The starting design was an 86-residue minibinder modelled against a DUF4375 domain-containing protein from Alicyclobacillus sp. SO9. It rested on the target mainly through its first and third helices, with an aspartate-rich stretch, including helix 2, between them.

Target sequence: MDYEKNIKEWFKNHQAHLTSYSDRLAILDWSQPGTNTYRCRYVFDGNMMYISGDIGTAVFWLTWKGNVHSFDDINIGYFHEKMDAFSNDRWSFNERSVVSSLRNWLKDMKEDGTEYDHEEMRALFQEARSCSQQWEWREVIQSPQAFISELNPDYWEWMYDCGNDYPLRVRGYLIGLQMASEQIREQTDRERRQPGA

Starting binder: NPILAILLALQAFLSALRKIIVEMMKPVDKKMRENGGDSDDDDDDDDDDDDSDDELGREYKALKKARREISLESEILEMAIDREQR

Structure prediction before any mutation:
């Protein structure tokens, strides 16, 4: 998936401006001068981080003291787990994630030798591919589902929430932090090499 | 707000285009199965490049790529719509 390429394009002319107020309070402004498009403001407040700007708002409960460099090696799963509040839905929908879950289910049935109606299964995969939103997928599995329930009576326990993916905005927050961290490190290294900065 | 109206129209267009692409994938997938392709009732989530050079395989891969690009563009467009509504 090329989300990383797109997000790097959002931020290609962004500049990091870090203002430290104390060892527990700093503000990172991540923006392109002259526009508010894709602007992110990150506030590091002890064990908390707040985000505001053009990509929405969020509150992160980090459970450790963060700074601009703390996210260089953080993966999206861990980052998303620390998000306590968000201006939009915590999960976005991705039909590829639904299809992946269905494929794993089908693999298990094949290994167990379970017989199933191949036309119904193809129709189910094609319905999954047609979904753009979570509610569309939930309608597919709500009714009528004798085919699914006969194969897996407990399908509601896992199918209802199939299709969860990390929101593009949250991926943006993390990549923005990582790009800003690199930019600030380069500024710091440049200042060390130049006399009388 | 004419900018918002344009963005909402574009959102509707991308949604329709995605559905058209999904519909175009169905007959290609069926023809691949009839010719001995064995995508055994699953979507091929693989973006791998080991498809044969046959025309049906290339067409299906191109349609999958277009579907993914449209989904990504739709998410970006949602952000632009939210911006305009603020």
């Amino acid at each position: 998936m090329d989300y990383e390429k797109n997000i790097k394009e959002w931020f290609k002319n962004h500049q990091a401006h870090l203002t430290s107020y104390s060892d527990r309070l700093a503000i990172l402004d991540w923006s392109q001068p002259g526009t508010n498009t894709y602007r992110c403001r990150y506030v590091f407040d002890g064990n908390m981080m707040y985000i505001s700007g053009d990509i929405g708002t969020a509150v992160f409960w980090l459970t450790w003291k963060g700074n601009v460099h703390s996210f260089d090696d953080i993966n999206i799963g861990y980052f998303h787990e620390k998000m306590d509040a968000f201006s939009n839905d915590r999960w976005s929908f991705n039909e590829r994630s639904v299809v992946s879950s269905l494929r794993n289910w089908l693999k298990d049935m094949k290994e167990d030798g379970t017989e199933y109606d191949h036309e119904e299964m193809r129709a189910l995969f094609q319905e999954a591919r047609s979904c753009s939103q979570q509610w569309e997928w939930r309608e597919v599995i709500q009714s009528p589902q004798a085919f699914i329930s006969e194969l897996n009576p407990d399908y509601w326990e896992w199918m209802y929430d199939c299709g969860n993916d990390y929101p593009l905005r949250v991926r943006g927050y993390l990549i923005g932090l990582q790009m800003a961290s690199e930019q600030i490190r380069e500024q710091t290294d440049r200042e060390r090499r130049q006399p009388g900065a | 707000n004419p900018i918002l109206a344009i963005l909402l129209a574009l959102q509707a267009f991308l949604s329709a285009l995605r559905k058209i692409i999904v519909e175009m994938m169905k007959p290609v997938d069926k023809k691949m199965r009839e010719n001995g392709g064995d995508s055994d009732d699953d979507d091929d989530d693989d973006d791998d490049d080991d498809d044969s050079d046959d025309e049906l395989g290339r067409e299906y891969k191109a349609l999958k790529k277009a579907r993914r690009e449209i989904s990504l563009e739709s998410e970006i467009l949602e952000m632009a719509i939210d911006r305009e509504q603020r």

On helix 1, R18 formed a salt bridge with target E95 and hydrogen bonds to the target backbone at R129, S130 and C131. Helix 2 lay by target R122 and F125. Helix 3 set L72 and M79 against a largely hydrophobic surface including target Y3, W10 and L168, and the binder ended in salt bridges to target D54 and R169.

All structures and binding changes described here were computed, and none was confirmed by measurement. Each step mutated the baseline, meaning the best design up to that point.

## Step 1: D41E

The D41E variant was predicted to bind about as tightly as the baseline. On helix 2, D41 had formed a salt bridge with target R122. The longer glutamate gave that up, lying against target Y116, M121, R122 and F125 and hydrogen bonding to H118. Binder D45 also lost its bridge to target R103. Gains and losses may have cancelled, and the starting design stayed.

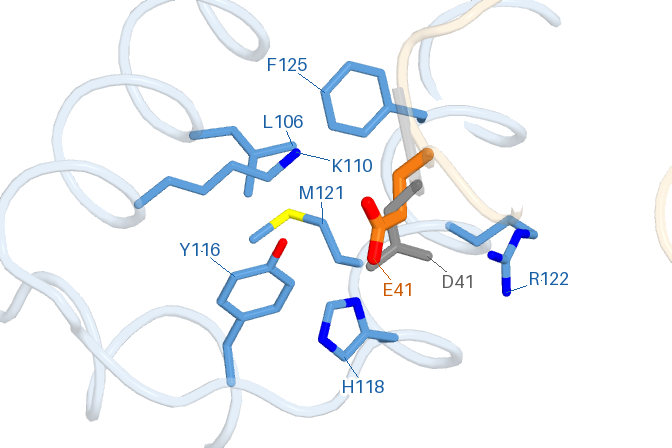
D41E, with the old side chain in gray, the new one in orange and target residues including H118, R122 and F125 in blue. Only one of the repeated predictions is pictured each time, with dashes for its possible hydrogen bonds; some don't hold up in repeat predictions, and the text doesn't count them.

## Step 2: K26D and R67Q

For K26D with R67Q, the predicted change was an increase in binding. On helix 1, D26 kept the lysine's contact with target Q126 and added a salt bridge to R122. On helix 3, R67 had paired with target E95 but sat near the positive R129. Glutamine hydrogen bonded to both E95 and the R129 backbone, and binder Y60 gained a hydrogen bond to R129 too.

Both mutations removed positive charge beside target arginines, which probably helped, though neither was tested alone. The pair became the new baseline.

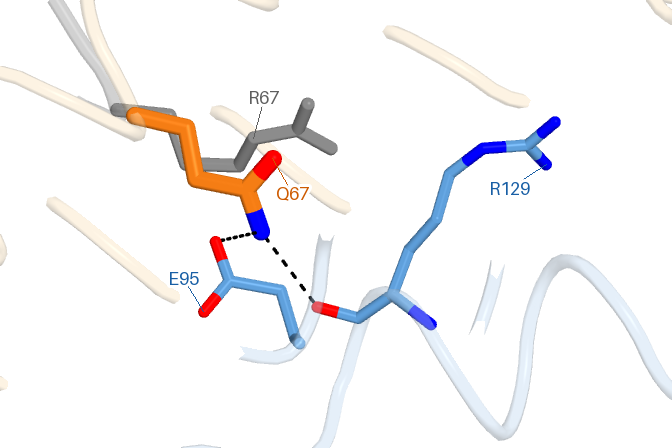
R67Q beside target E95 and R129.

## Step 3: K30L, D38R, S39G and D82S

Predicted binding after K30L, D38R, S39G and D82S was worse than the baseline's. L30 still lay against target R122, without the lysine's like charge, while R38 and G39 made no lasting contact. Near the end of helix 3, D82S traded a salt bridge with target R169 for a hydrogen bond to N88. That trade is a plausible cost, but the mutations cannot be separated. None was kept.

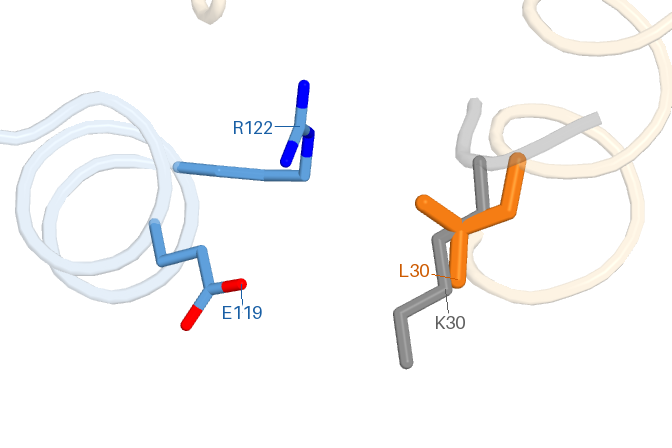
K30L with target E119 and R122.

## Step 4: V22W

The V22W variant was predicted to bind far less tightly than the baseline and was dropped. On helix 1, valine had nestled against target R129 and S130, with a backbone hydrogen bond to Q126. Tryptophan contacted target E95 and R129, while binder R18 lost its hydrogen bond to S130 and binder Q67 lost its own to E95. The large ring seems to have disturbed this polar network more than new contacts elsewhere could repay.

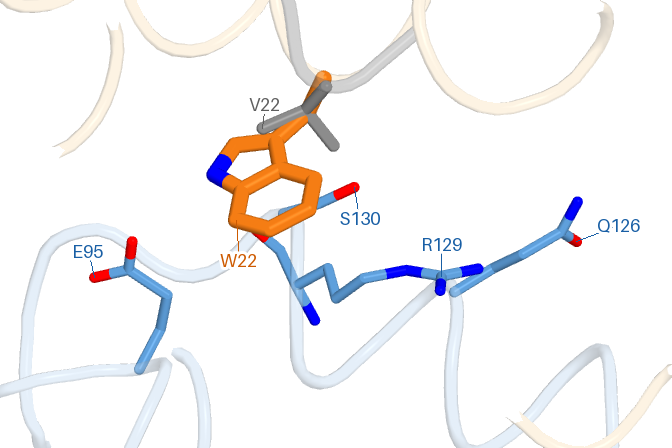
V22W among target E95, Q126, R129 and S130.

## Step 5: D26E

The computed effect of D26E was a decrease in binding. The charge was unchanged, yet glutamate lost the salt bridge to target R122 and only grazed Q126. Binder K30 also came away from R122. Side-chain length appears to matter here, with an extra methylene enough to misplace the carboxylate. D26 stayed.

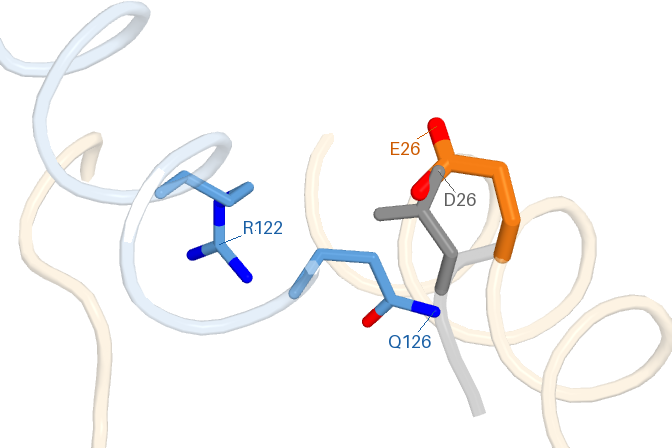
D26E with target R122 and Q126.

## Step 6: R18L, D29E, R68G and E73R

After R18L, D29E, R68G and E73R, modelled binding was far worse than the baseline's. The variant could not be placed reliably, so its contacts are unknown. In the baseline, binder R18, D29 and R68 had formed salt bridges with target E95, R122 and D2, respectively. Leucine can supply neither the charge nor the hydrogen bonds of R18, making that mutation one likely cause. The set was discarded.

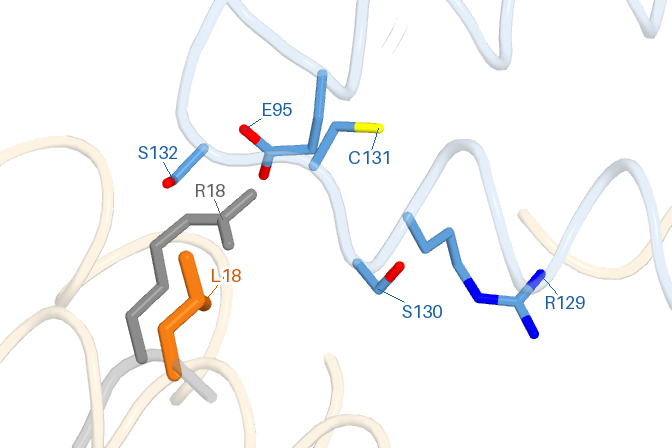
R18L with target E95 and the stretch from R129 to S132.

## Step 7: R18Y, R68F, D82E and R83S

The variant carrying R18Y, R68F, D82E and R83S was predicted to bind far less tightly than the baseline. Again, no trustworthy arrangement emerged. The replaced arginines had paired with target E95, D2 and D54, so the binder may have lost charged anchors across much of its interface at once. The baseline stood.

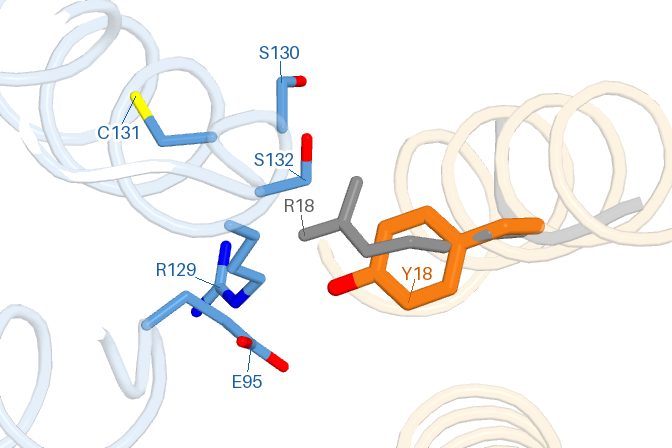
R18Y, with the variant overlaid on the earlier design's pose, beside target E95 and R129 to S132.

## Step 8: D38H and R86N

For D38H with R86N, the predicted change was a large decrease in binding. Loop residue D38 had only brushed target K110, and histidine found no stable partner. The terminal R86 had held target D54 through a salt bridge and a hydrogen bond to its backbone, and asparagine kept neither. The binder shifted, rearranging contacts as far away as helix 1. Losing the terminal anchor is the likelier explanation, though it was not isolated. Neither mutation was kept.

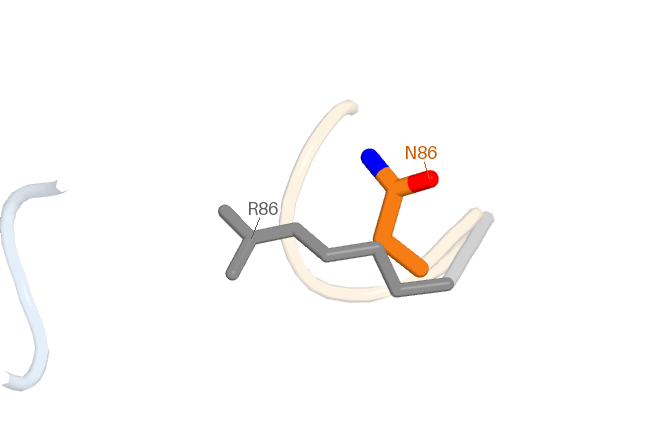
R86N, with the old binder overlaid on the new pose and no target residue near enough to draw.

## Step 9: M25L, K30N, D40Q and L72F

Computed binding after M25L, K30N, D40Q and L72F was worse than the baseline's. Binder positions 25, 30 and 40 lost their respective contacts with target R129, R122 and L106. On helix 3, F72 retained target N6 and L168 but let go of D2 and Y3. The binder also shifted, and the scattered loss of packing probably added up. The set was dropped.

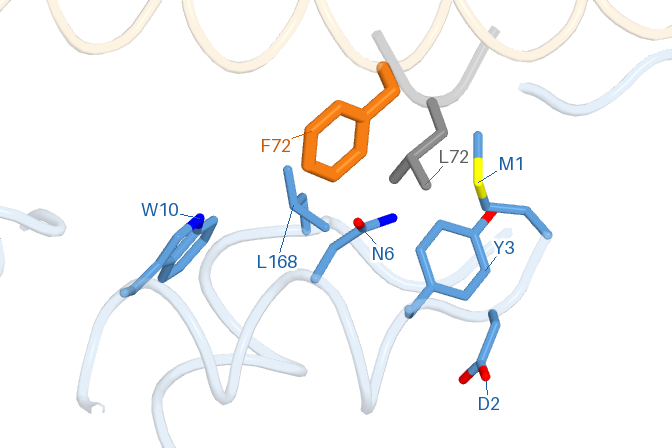
L72F with target residues including D2, Y3, N6 and L168.

## Step 10: M79I

The M79I variant was predicted to bind more tightly than the baseline. Methionine had touched target W10, Y38, I55 and R169 from helix 3. Isoleucine kept only W10 and R169, while binder E75 gained a hydrogen bond to the backbone of target L168. The contacts do not fully explain the gain, though a compact, less flexible hydrophobic side chain may seat the helix better. M79I was carried forward.

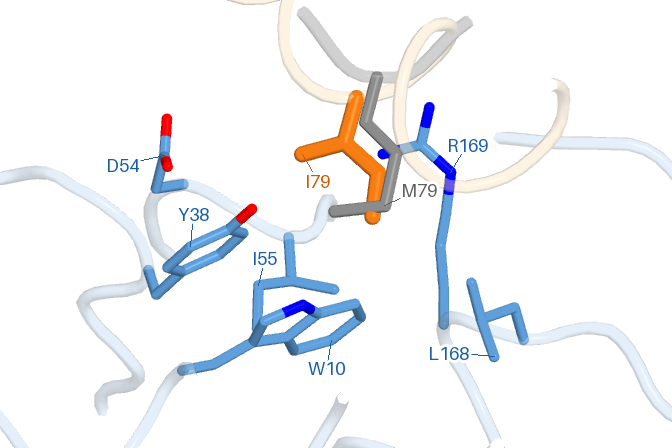
M79I with target residues including W10, Y38, I55 and R169.

## Step 11: D29N, L72F, E78D and R86M

The modelled effect of D29N, L72F, E78D and R86M was a decrease in binding. N29 lost the salt bridge to target R122, and M86 lost the one to target D54. D78 gained a bridge to target R169, while F72 exchanged target D2 for M1 and N6. These gains apparently fell short of the losses, which included the hydrogen bond from binder Y60 to target R129. The baseline was unchanged.

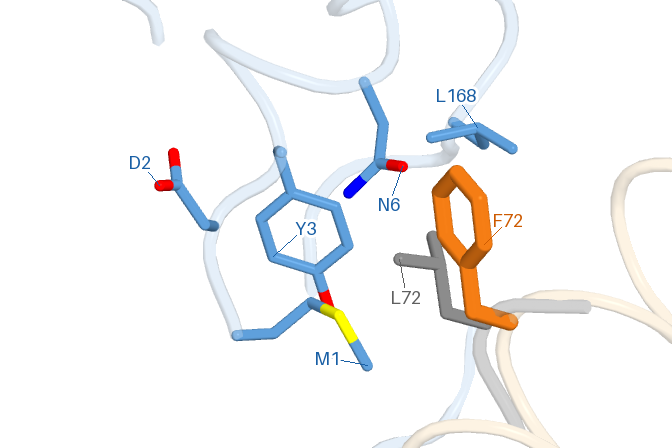
L72F beside target M1, D2, Y3, N6 and L168.

## Step 12: D38E, D40W, Y60F and I76T

Predicted binding after D38E, D40W, Y60F and I76T was better than the baseline's. On helix 2, D40 had formed a salt bridge with target K110. Tryptophan instead spread across target L106, H118, M121, R122 and F125, a patch with plenty of nonpolar surface for a broad ring. E38 only skimmed target H118.

On helix 3, F60 lay against target R129 in place of the tyrosine's hydrogen bond. I76 had touched target N6, whereas T76 both contacted and hydrogen bonded to target W10. W40 is a tempting explanation, but the credit belongs to the group, which became the new baseline.

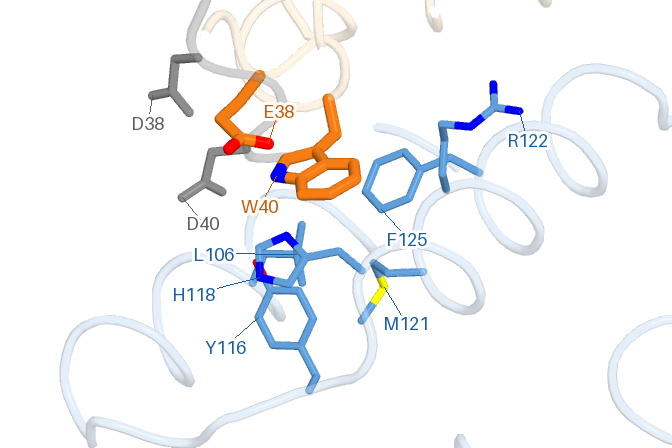
D40W and D38E, with the old binder overlaid on the new pose, near target L106, H118, M121, R122 and F125.

## Step 13: D29E, D41Y, E78K and I79E

The variant with D29E, D41Y, E78K and I79E was predicted to bind less tightly than the baseline. E29 preserved the bridge to target R122, K78 stayed peripheral, and Y41 gained contacts on the patch W40 had occupied in the baseline. I79E put a charge beside target W10 and gave up Y38, D54 and I55. The binder shifted, and its R18 lost hydrogen bonds to the target backbone at R129 and S130. A carboxylate on a hydrophobic surface or competition between the rings could be responsible. None was kept.

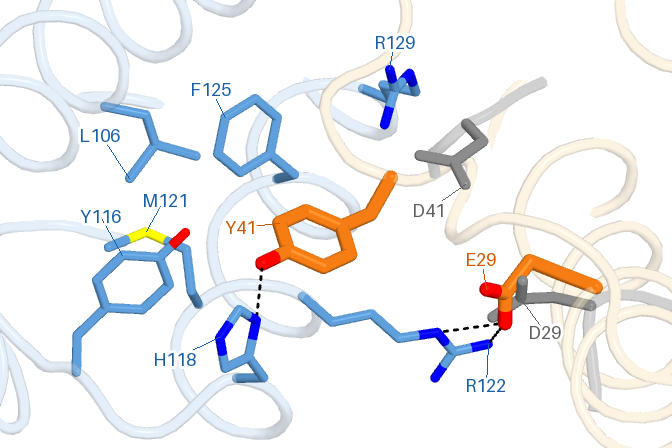
D41Y and D29E, with the old binder overlaid on the new pose, near target H118, M121, R122, F125 and R129.

## Step 14: R18E, K30S, D43H and T76S

For R18E, K30S, D43H and T76S, the computed change was a large decrease in binding. There was no dependable pose from which to read contacts. R18E reversed the charge that had paired with target E95, probably turning attraction into repulsion, and T76S removed a methyl group beside target W10. Like the other sets that replaced R18, this one was discarded.

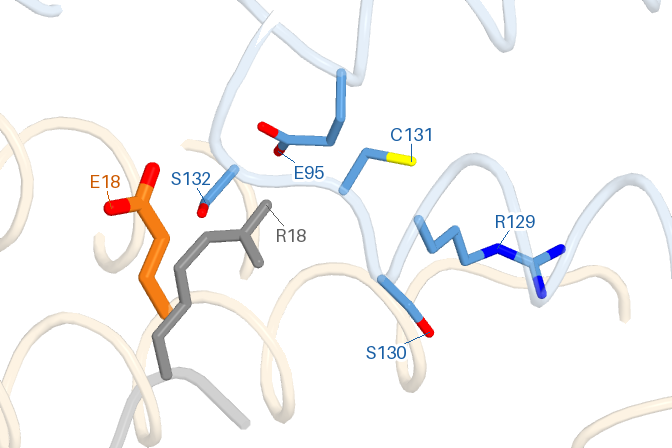
R18E, with the variant overlaid on the earlier design's pose, beside target E95 and R129 to S132.

## Step 15: E75Y

Binding after E75Y was predicted to be worse than the baseline's. Tyrosine still touched target L168, but its hydrogen bond went to the backbone of target F93 instead of L168. Along helix 3, binder Q67, L72 and E73 lost contacts with target E95, L168 and N6, respectively. The bulkier ring may have unsettled its neighbours, and E75 stayed.

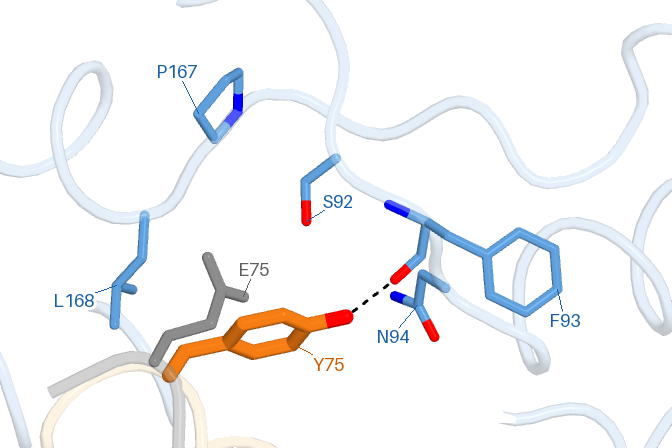
E75Y with target S92, F93, N94, P167 and L168.

## Step 16: D42R and E73K

The variant with D42R and E73K was predicted to bind about as tightly as the baseline. D42 had scarcely reached target R103, E73 had hydrogen bonded to target N6, and neither replacement held a contact. Binder T76 picked up a hydrogen bond to N6, perhaps compensating. The charge reversals seemed tolerated but were not carried forward.

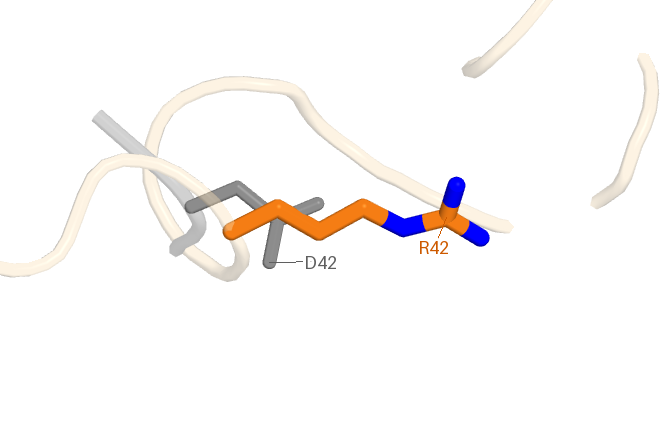
D42R, with no target residue near enough to draw.

## The final design

The best design came from step 12 and was predicted to bind far better than the start, with a confidently modelled interface. It carried K26D, D38E, D40W, Y60F, R67Q, I76T and M79I.

Final binder: NPILAILLALQAFLSALRKIIVEMMDPVDKKMRENGGESWDDDDDDDDDDDSDDELGREFKALKKAQREISLESETLEIAIDREQR

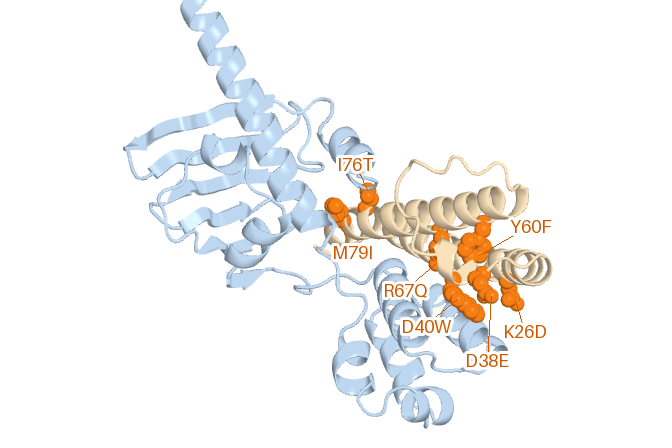
The whole final complex, with the target in pale blue, the binder in pale orange and side chains that differ from the start as orange spheres.

## What this target wants

The predictions favored arginine anchors at both ends of the interface: binder R18 against target E95 and the nearby backbone, and binder R83 and R86 against target D54. Every variant replacing one of them fared worse, although each carried other mutations. Around target R122 and R129, the favored combination was aspartate at binder positions 26 and 29 with a neutral glutamine at 67. Binder D82 similarly complemented target R169.

For packing, the predictions favored a small valine at binder position 22, leucine at 72 and a compact, hydrophobic isoleucine at 79, with E75 reaching the backbone of target L168. Binder W40 on the patch around target F125, F60 against target R129 and T76 beside target W10 were favored as a group.

They argued against removing the charged anchors, lengthening binder D26, or putting bulky rings at 22 and 75. Phenylalanine at 72 and a charge at 79 also looked unfavorable, though only in combination with other mutations.